Engineer: The target is a bacterial restriction system protein containing an Mrr-like N-terminal domain. Its sequence, possibly a single domain, is: MKKTDLPDLVIEALRHLGGQDEIVPIARYIWERYEAQLKASGDLYYTWQYDIRWAAQKLQDSGTLLKTRRGARSIWKLT

The starting design, a 69-residue minibinder, is: MRLSRRQRRRLVRRFRRARRRARRRGMTVDQLIAEVAGDFAEEIEDAGEDDYSDERTEDLLDAAKEVLQ

Backbone model:
């Protein structure tokens, strides 16, 4: 698994979660389903929670995701 | 853009704190590294200092490896 695979996983997580959610549930979904692959991916194992924020920025730049807020919490929403 | 010297020191301190906590619980810090990196990313984003370049990922990884040695 590579850093560049993460945008698709963020989309998958958001679809499962109903189209929008906070970052912790998104990360939990990815971990619950991809833990073995993340553990086998070398440096990505340490950086993947940082890198899903990179992925969200790429998705927002392409118009696929909107970063919003609910109070103090970041919400990622599929457009 | 690379992490500033100040940002890198803060990140290393966070990883060291996580290492102390993991050792107290009989865990390796490996189990906490990704979470600490995610928390750090949120902190820099809140400060308007976020930059999700490959160079920053390399700096973050270097800081983690320094603590893991």

Where do they meet?

Analyst: Binder helices 2 and 3 and their connecting loop cover a mostly helical target surface, where aromatic Tyr45, Tyr46, Tyr50 and Trp54 lie among charged Lys3, Asp43, Asp51 and Arg53. All structures and outcomes here are computed, not measured.

Engineer: The template is the best design so far, initially this one. Its Gln31, in helix 2, grazes target Tyr45. What does Q31M do to affinity?

Analyst: Reduces it, by prediction. No reliable pose emerges, so contacts cannot explain why.

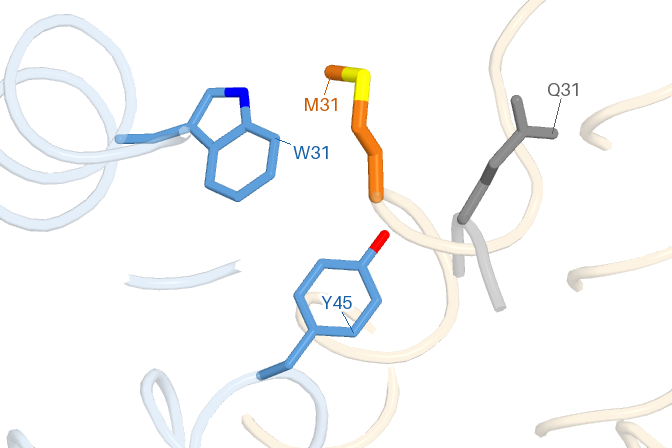
Q31M beside target Trp31 and Tyr45, with the old side chain gray, the new one orange and target residues blue. These views use one predicted model apiece and draw its polar contacts as dashes; the text counts only contacts that most of the models share.

Engineer: Binder Ala37, in helix 2, brushes target Tyr46 and Tyr50. Is A37V likely to gain or lose affinity?

Analyst: Likely neither, so the template stays. Valine packs against target Gln49 and Tyr50, but a hydrogen bond and salt bridge to target Arg53 disappear, perhaps cancelling the benefit.

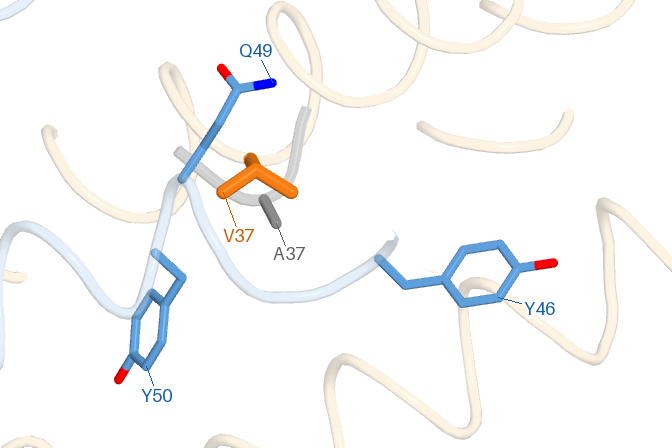
A37V with target Tyr46, Gln49 and Tyr50.

Engineer: Binder Ile33 in helix 2 and Leu61 in helix 3 both touch target Tyr46; Leu61 also meets target Asp43 and Thr47. Could I33L/L61R tighten the hold?

Analyst: No, a looser hold is predicted, with no dependable pose. Putting charge into a nonpolar contact may hurt, but neither substitution is isolated.

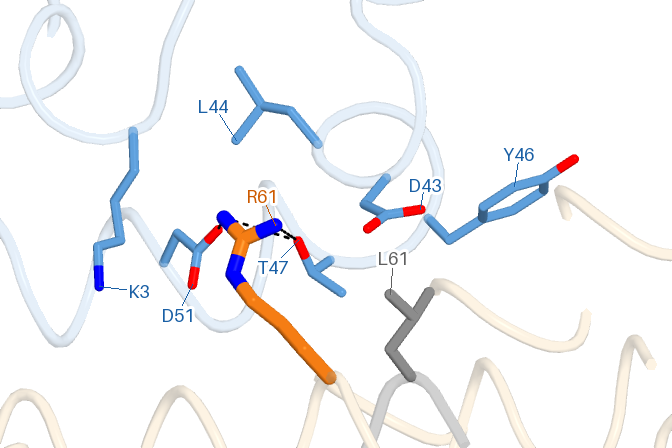
L61R with target Asp43, Tyr46 and Thr47.

Engineer: Binder Ala34, in helix 2, rests against target Trp48. A34V: gain, loss, or wash?

Analyst: A large predicted loss. The binder's placement becomes uncertain; a branched side chain may not fit here.

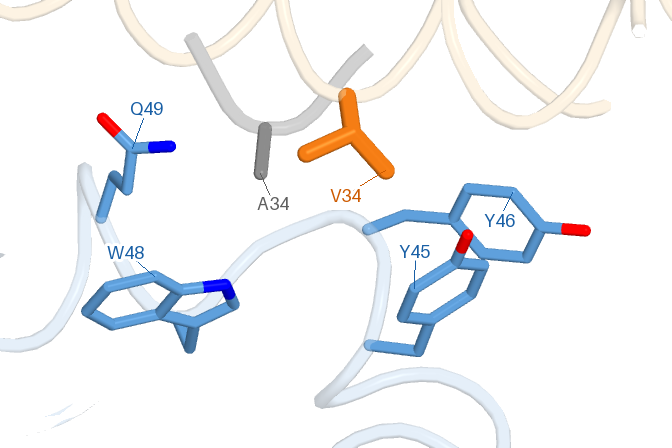
A34V with target Tyr45, Tyr46, Trp48 and Gln49.

Engineer: Binder Thr28, in a loop, has no stable target contact. Its Thr57, in helix 3, hydrogen-bonds to target Lys3 and Asp51 and touches Thr47. Is T28S/T57S expected to increase affinity?

Analyst: Yes, a large increase is expected, and this becomes the template. Ser57 keeps the Asp51 bond and meets target Tyr50, while binder Asp30 gains a hydrogen bond to target Tyr46. Salt bridges to target Arg53 and Lys67 are lost. Dropping a methyl at 57 may improve the fit, though Ser28, still without contacts, could contribute.

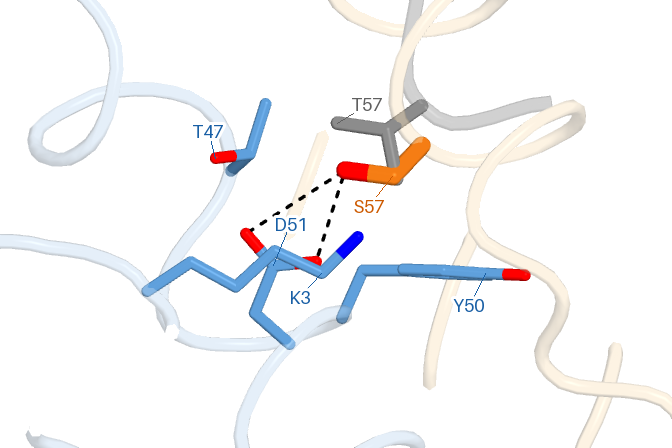
T57S with target Lys3, Thr47, Tyr50 and Asp51.

Engineer: Asp50, in the binder's connecting loop, skims target Gln57. What does D50T do to affinity?

Analyst: Reduces it sharply, in the model. Threonine also skims Gln57. Salt bridges form elsewhere while helix 2 loses contacts with target Tyr45, Tyr46 and Tyr50, suggesting those tyrosines matter more.

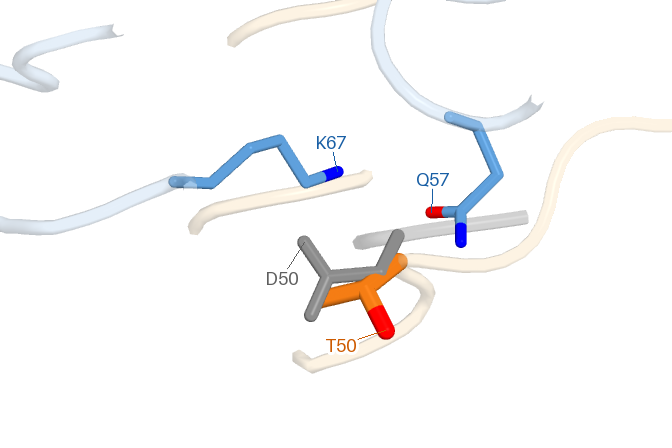
D50T with target Gln57 and Lys67.

Engineer: Tyr52, in that same loop, lies against target Tyr50, Arg53 and Trp54. Is Y52P likely to gain or lose affinity?

Analyst: A heavy loss is predicted, without a trustworthy pose. Proline removes the aromatic ring and constrains the backbone; either could be responsible.

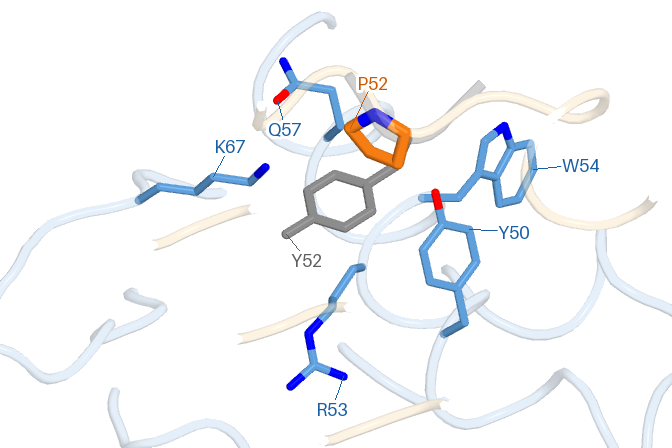
Y52P with target Tyr50, Arg53 and Trp54.

Engineer: Binder Arg19 in helix 1 and Glu35 in helix 2 make no lasting target contact. Could R19K/E35D give a tighter hold?

Analyst: Yes, the modelled hold is tighter, and both enter the template. Neither new residue engages the target, but binder Gln31 now hydrogen-bonds to target Tyr45. The effect seems indirect, with neither substitution singled out.

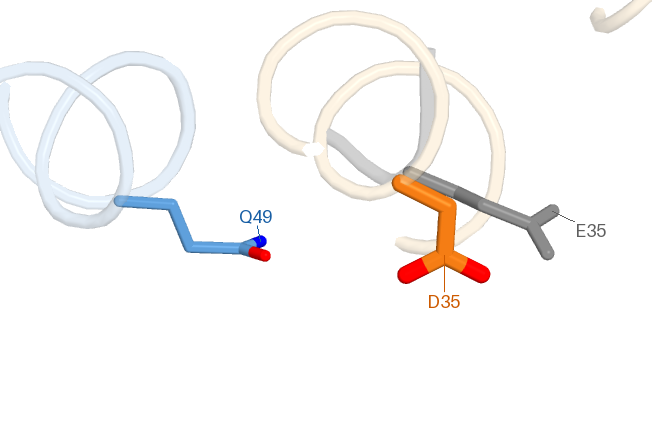
E35D with target Gln49.

Engineer: Binder Ala34 now touches target Tyr45 and has a backbone hydrogen bond with Gln49. A34K: gain, loss, or wash?

Analyst: A computed loss. Lysine keeps both contacts and reaches target Trp31, but binder Asp30 and Gln31 lose contacts with Tyr45. Its length may displace those neighbours.

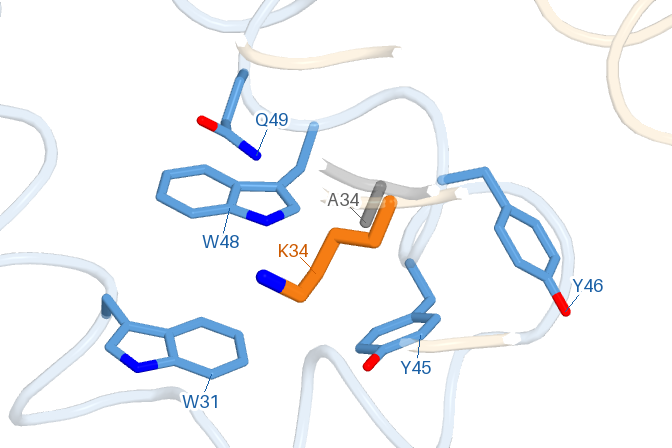
A34K with target Trp31, Tyr45 and Gln49.

Engineer: Binder Asp30, in helix 2, sits against target Tyr45 and Tyr46, hydrogen-bonding to the latter, which binder Ala37 just reaches. Is D30Y/A37F expected to increase affinity?

Analyst: No, a large decrease is expected, and no clear pose remains. Two added rings may crowd the target's tyrosines.

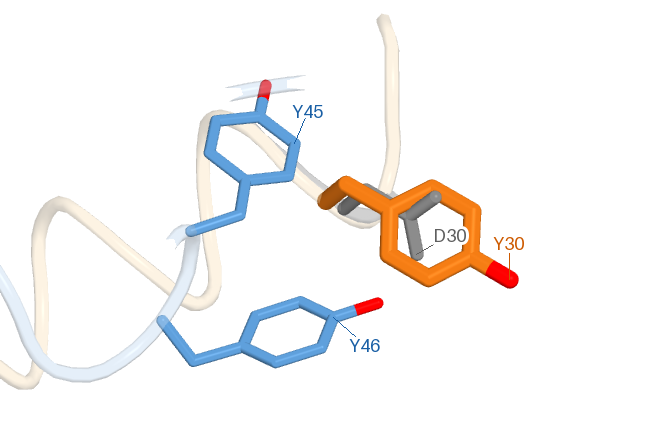
D30Y, laid onto the earlier design's pose, with target Tyr45 and Tyr46.

Engineer: Binder Glu45, in helix 2, touches target Ile23 and hydrogen-bonds to Ser74. Binder Tyr52 still meets target Tyr50, Arg53 and Trp54. What does E45H/Y52V do?

Analyst: It greatly reduces predicted affinity. Both replacements keep those partners, and histidine adds Arg53, but binder Asp30, Ala34 and Ala41 each lose a contact. Valine may cover less surface than tyrosine, though histidine could share the blame.

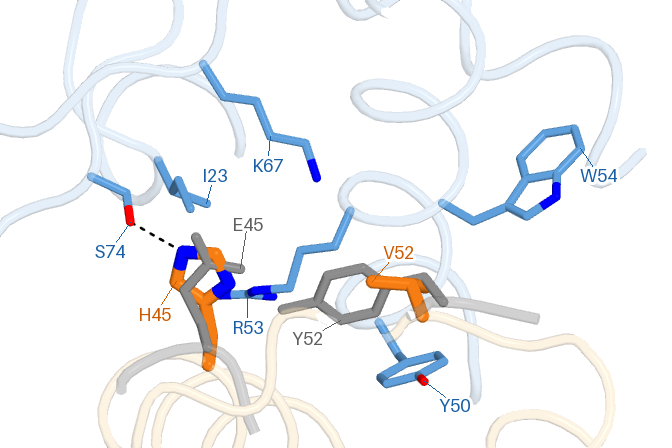
E45H/Y52V with target Ile23, Tyr50, Arg53, Trp54 and Ser74.

Engineer: With binder Gln31 hydrogen-bonded to target Tyr45, is Q31L likely to gain or lose affinity?

Analyst: It is predicted to lose a great deal. Leucine only grazes Tyr45, and its side chain cannot hydrogen-bond, which plausibly accounts for the drop.

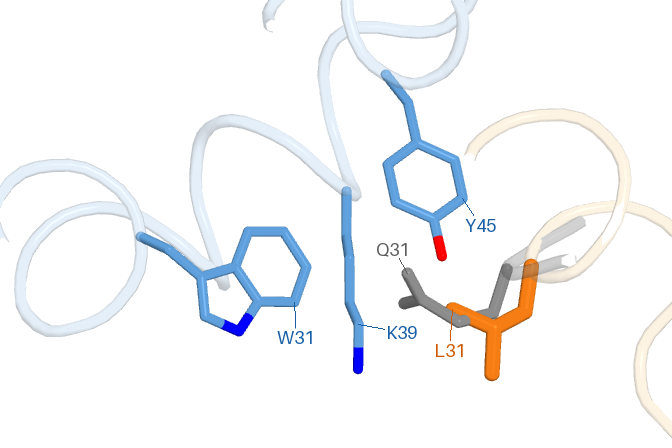
Q31L with target Trp31, Lys39 and Tyr45.

Engineer: Along helix 2, binder Asp30 contacts target Tyr45 and Tyr46, and binder Ala41 contacts target Tyr50 and Arg53. Could D30I/A41I tighten the hold?

Analyst: No, the computed hold is far looser. Both isoleucines retain the packing, but hydrogen bonds to target Tyr45, Tyr46 and Ser74 vanish. Lost polarity at 30 or added bulk at 41 could be the cause.

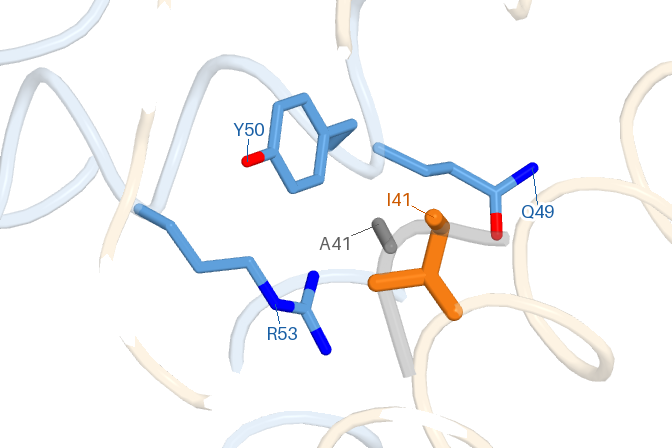
A41I with target Gln49, Tyr50 and Arg53.

Engineer: On the present template, binder Ala37 lightly touches target Tyr46. A37V here: gain, loss, or wash?

Analyst: A large predicted gain, making this the template. Valine packs against Tyr46, and contacts form elsewhere with target Tyr45, Tyr50 and Trp54. In the earlier trial it met target Gln49 and Tyr50 instead, so the intervening substitutions may have changed where its methyl groups fit.

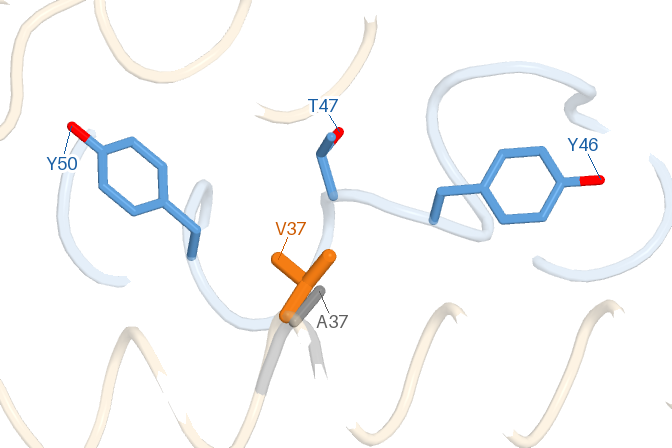
A37V with target Tyr46, Thr47 and Tyr50.

Engineer: Binder Val37 and Leu61 share target Tyr46, with Leu61 also against target Asp43 and Thr47. Is V37I/L61H expected to increase affinity?

Analyst: No, a steep decrease is expected. Ile37 reaches Tyr46 and Thr47, while His61 hydrogen-bonds to target Thr47 and Asp51 but leaves Asp43 and Tyr46. The new bonds may not repay the lost packing, or isoleucine may be too big.

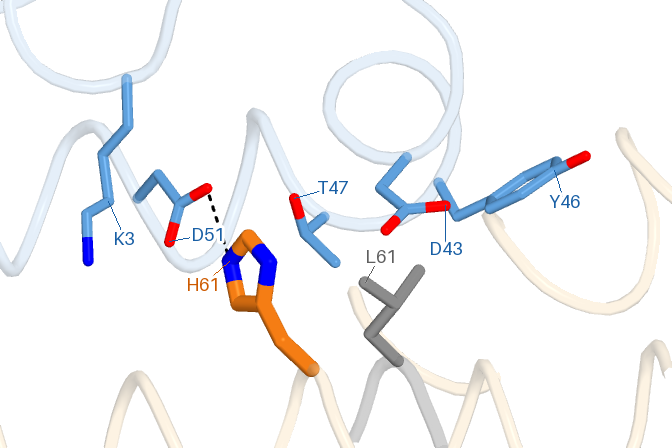
L61H with target Asp43, Tyr46, Thr47 and Asp51.

Engineer: Binder Asp30 and Ala34 both lie against target Tyr45 and Tyr46. What does D30Y/A34Y do to affinity?

Analyst: Reduces it greatly, by prediction. The pose shifts: Tyr30 meets target Trp31, Trp48 and Gln49, and Tyr34 meets target Val24 and Gln49. The rings probably cannot fit the original arrangement.

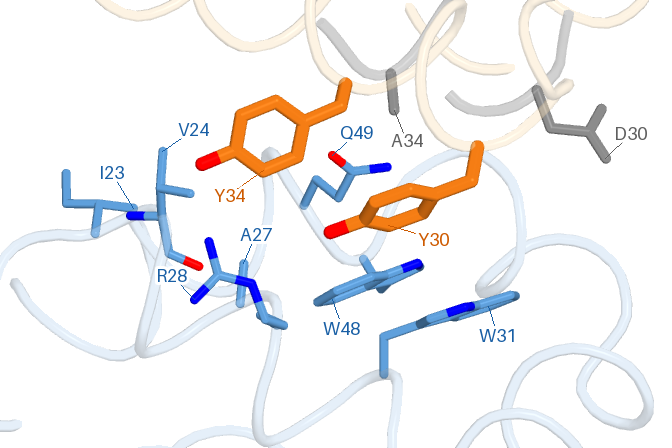
D30Y/A34Y, with the old binder laid onto the new pose, near target Val24, Trp31, Trp48 and Gln49.

Engineer: In helix 3, binder Arg56 and Ser57 both touch target Tyr50, and hydrogen-bond to target Tyr50 and Asp51 respectively. Could R56F/S57A give a tighter hold?

Analyst: No, a much looser one is predicted. Both replacements still touch Tyr50, but both hydrogen bonds go, suggesting that at least one matters.

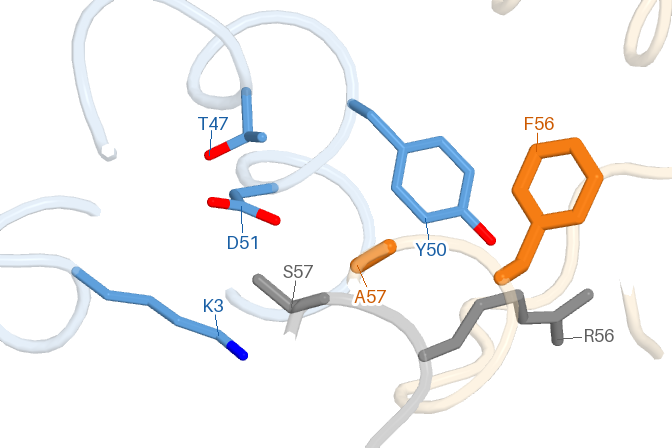
R56F/S57A with target Lys3, Thr47, Tyr50 and Asp51.

Engineer: Binder Gln31 now both packs against and hydrogen-bonds to target Tyr45. Q31Y: gain, loss, or wash?

Analyst: A large modelled loss. The ring scarcely reaches Tyr45, and binder Arg56 loses its bond to target Tyr50. As with methionine and leucine, the missing amide may be the problem.

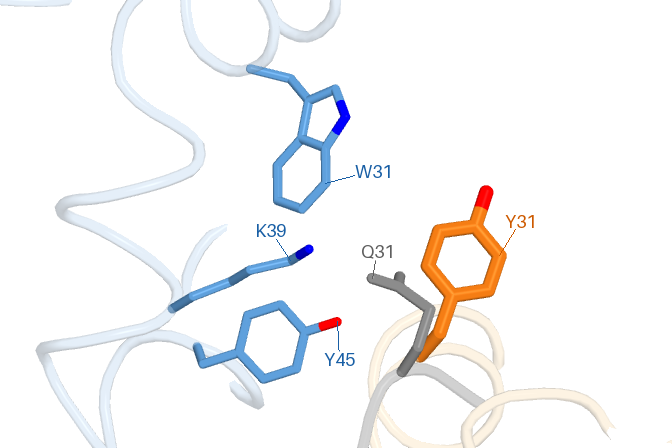
Q31Y with target Trp31, Lys39 and Tyr45.

Engineer: Which design is best overall?

Analyst: The one carrying R19K/T28S/E35D/A37V/T57S, predicted to be far better than the start, with a confidently modelled interface: MRLSRRQRRRLVRRFRRAKRRARRRGMSVDQLIADVVGDFAEEIEDAGEDDYSDERSEDLLDAAKEVLQ

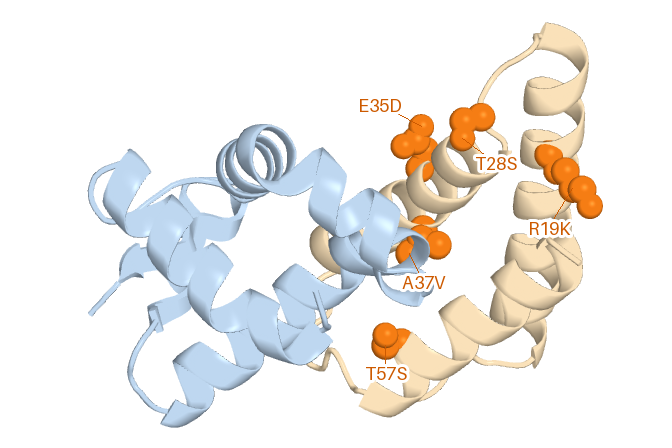
The final complex, with the target pale blue, the binder pale orange and side chains that differ from the start as orange spheres.

Engineer: What does this target want from a binder?

Analyst: The predictions favor nonpolar packing around target Tyr46, supplied by binder Ile33, Val37, Leu61 and Leu68, although valine helps only on the later template. They favor alanine at binder position 34 and possibly 41, and an aromatic Tyr52 against target Tyr50, Arg53 and Trp54, with binder Asp50 kept in the loop.

The favored design also pairs polar groups: binder Asp30, Gln31, Arg56 and Ser57 hydrogen-bond to target Tyr46, Tyr45, Tyr50 and Asp51 respectively. Binder Glu45, Asp54 and Lys65 form salt bridges with target Arg53, Lys3 and Asp43.

The predictions discourage enlarging binder Ala34, replacing Gln31 or Tyr52, and trading tyrosine contacts for extra salt bridges. Rings at 30 or 37 and polar residues at 61 also look unfavorable, though that evidence comes only from paired substitutions.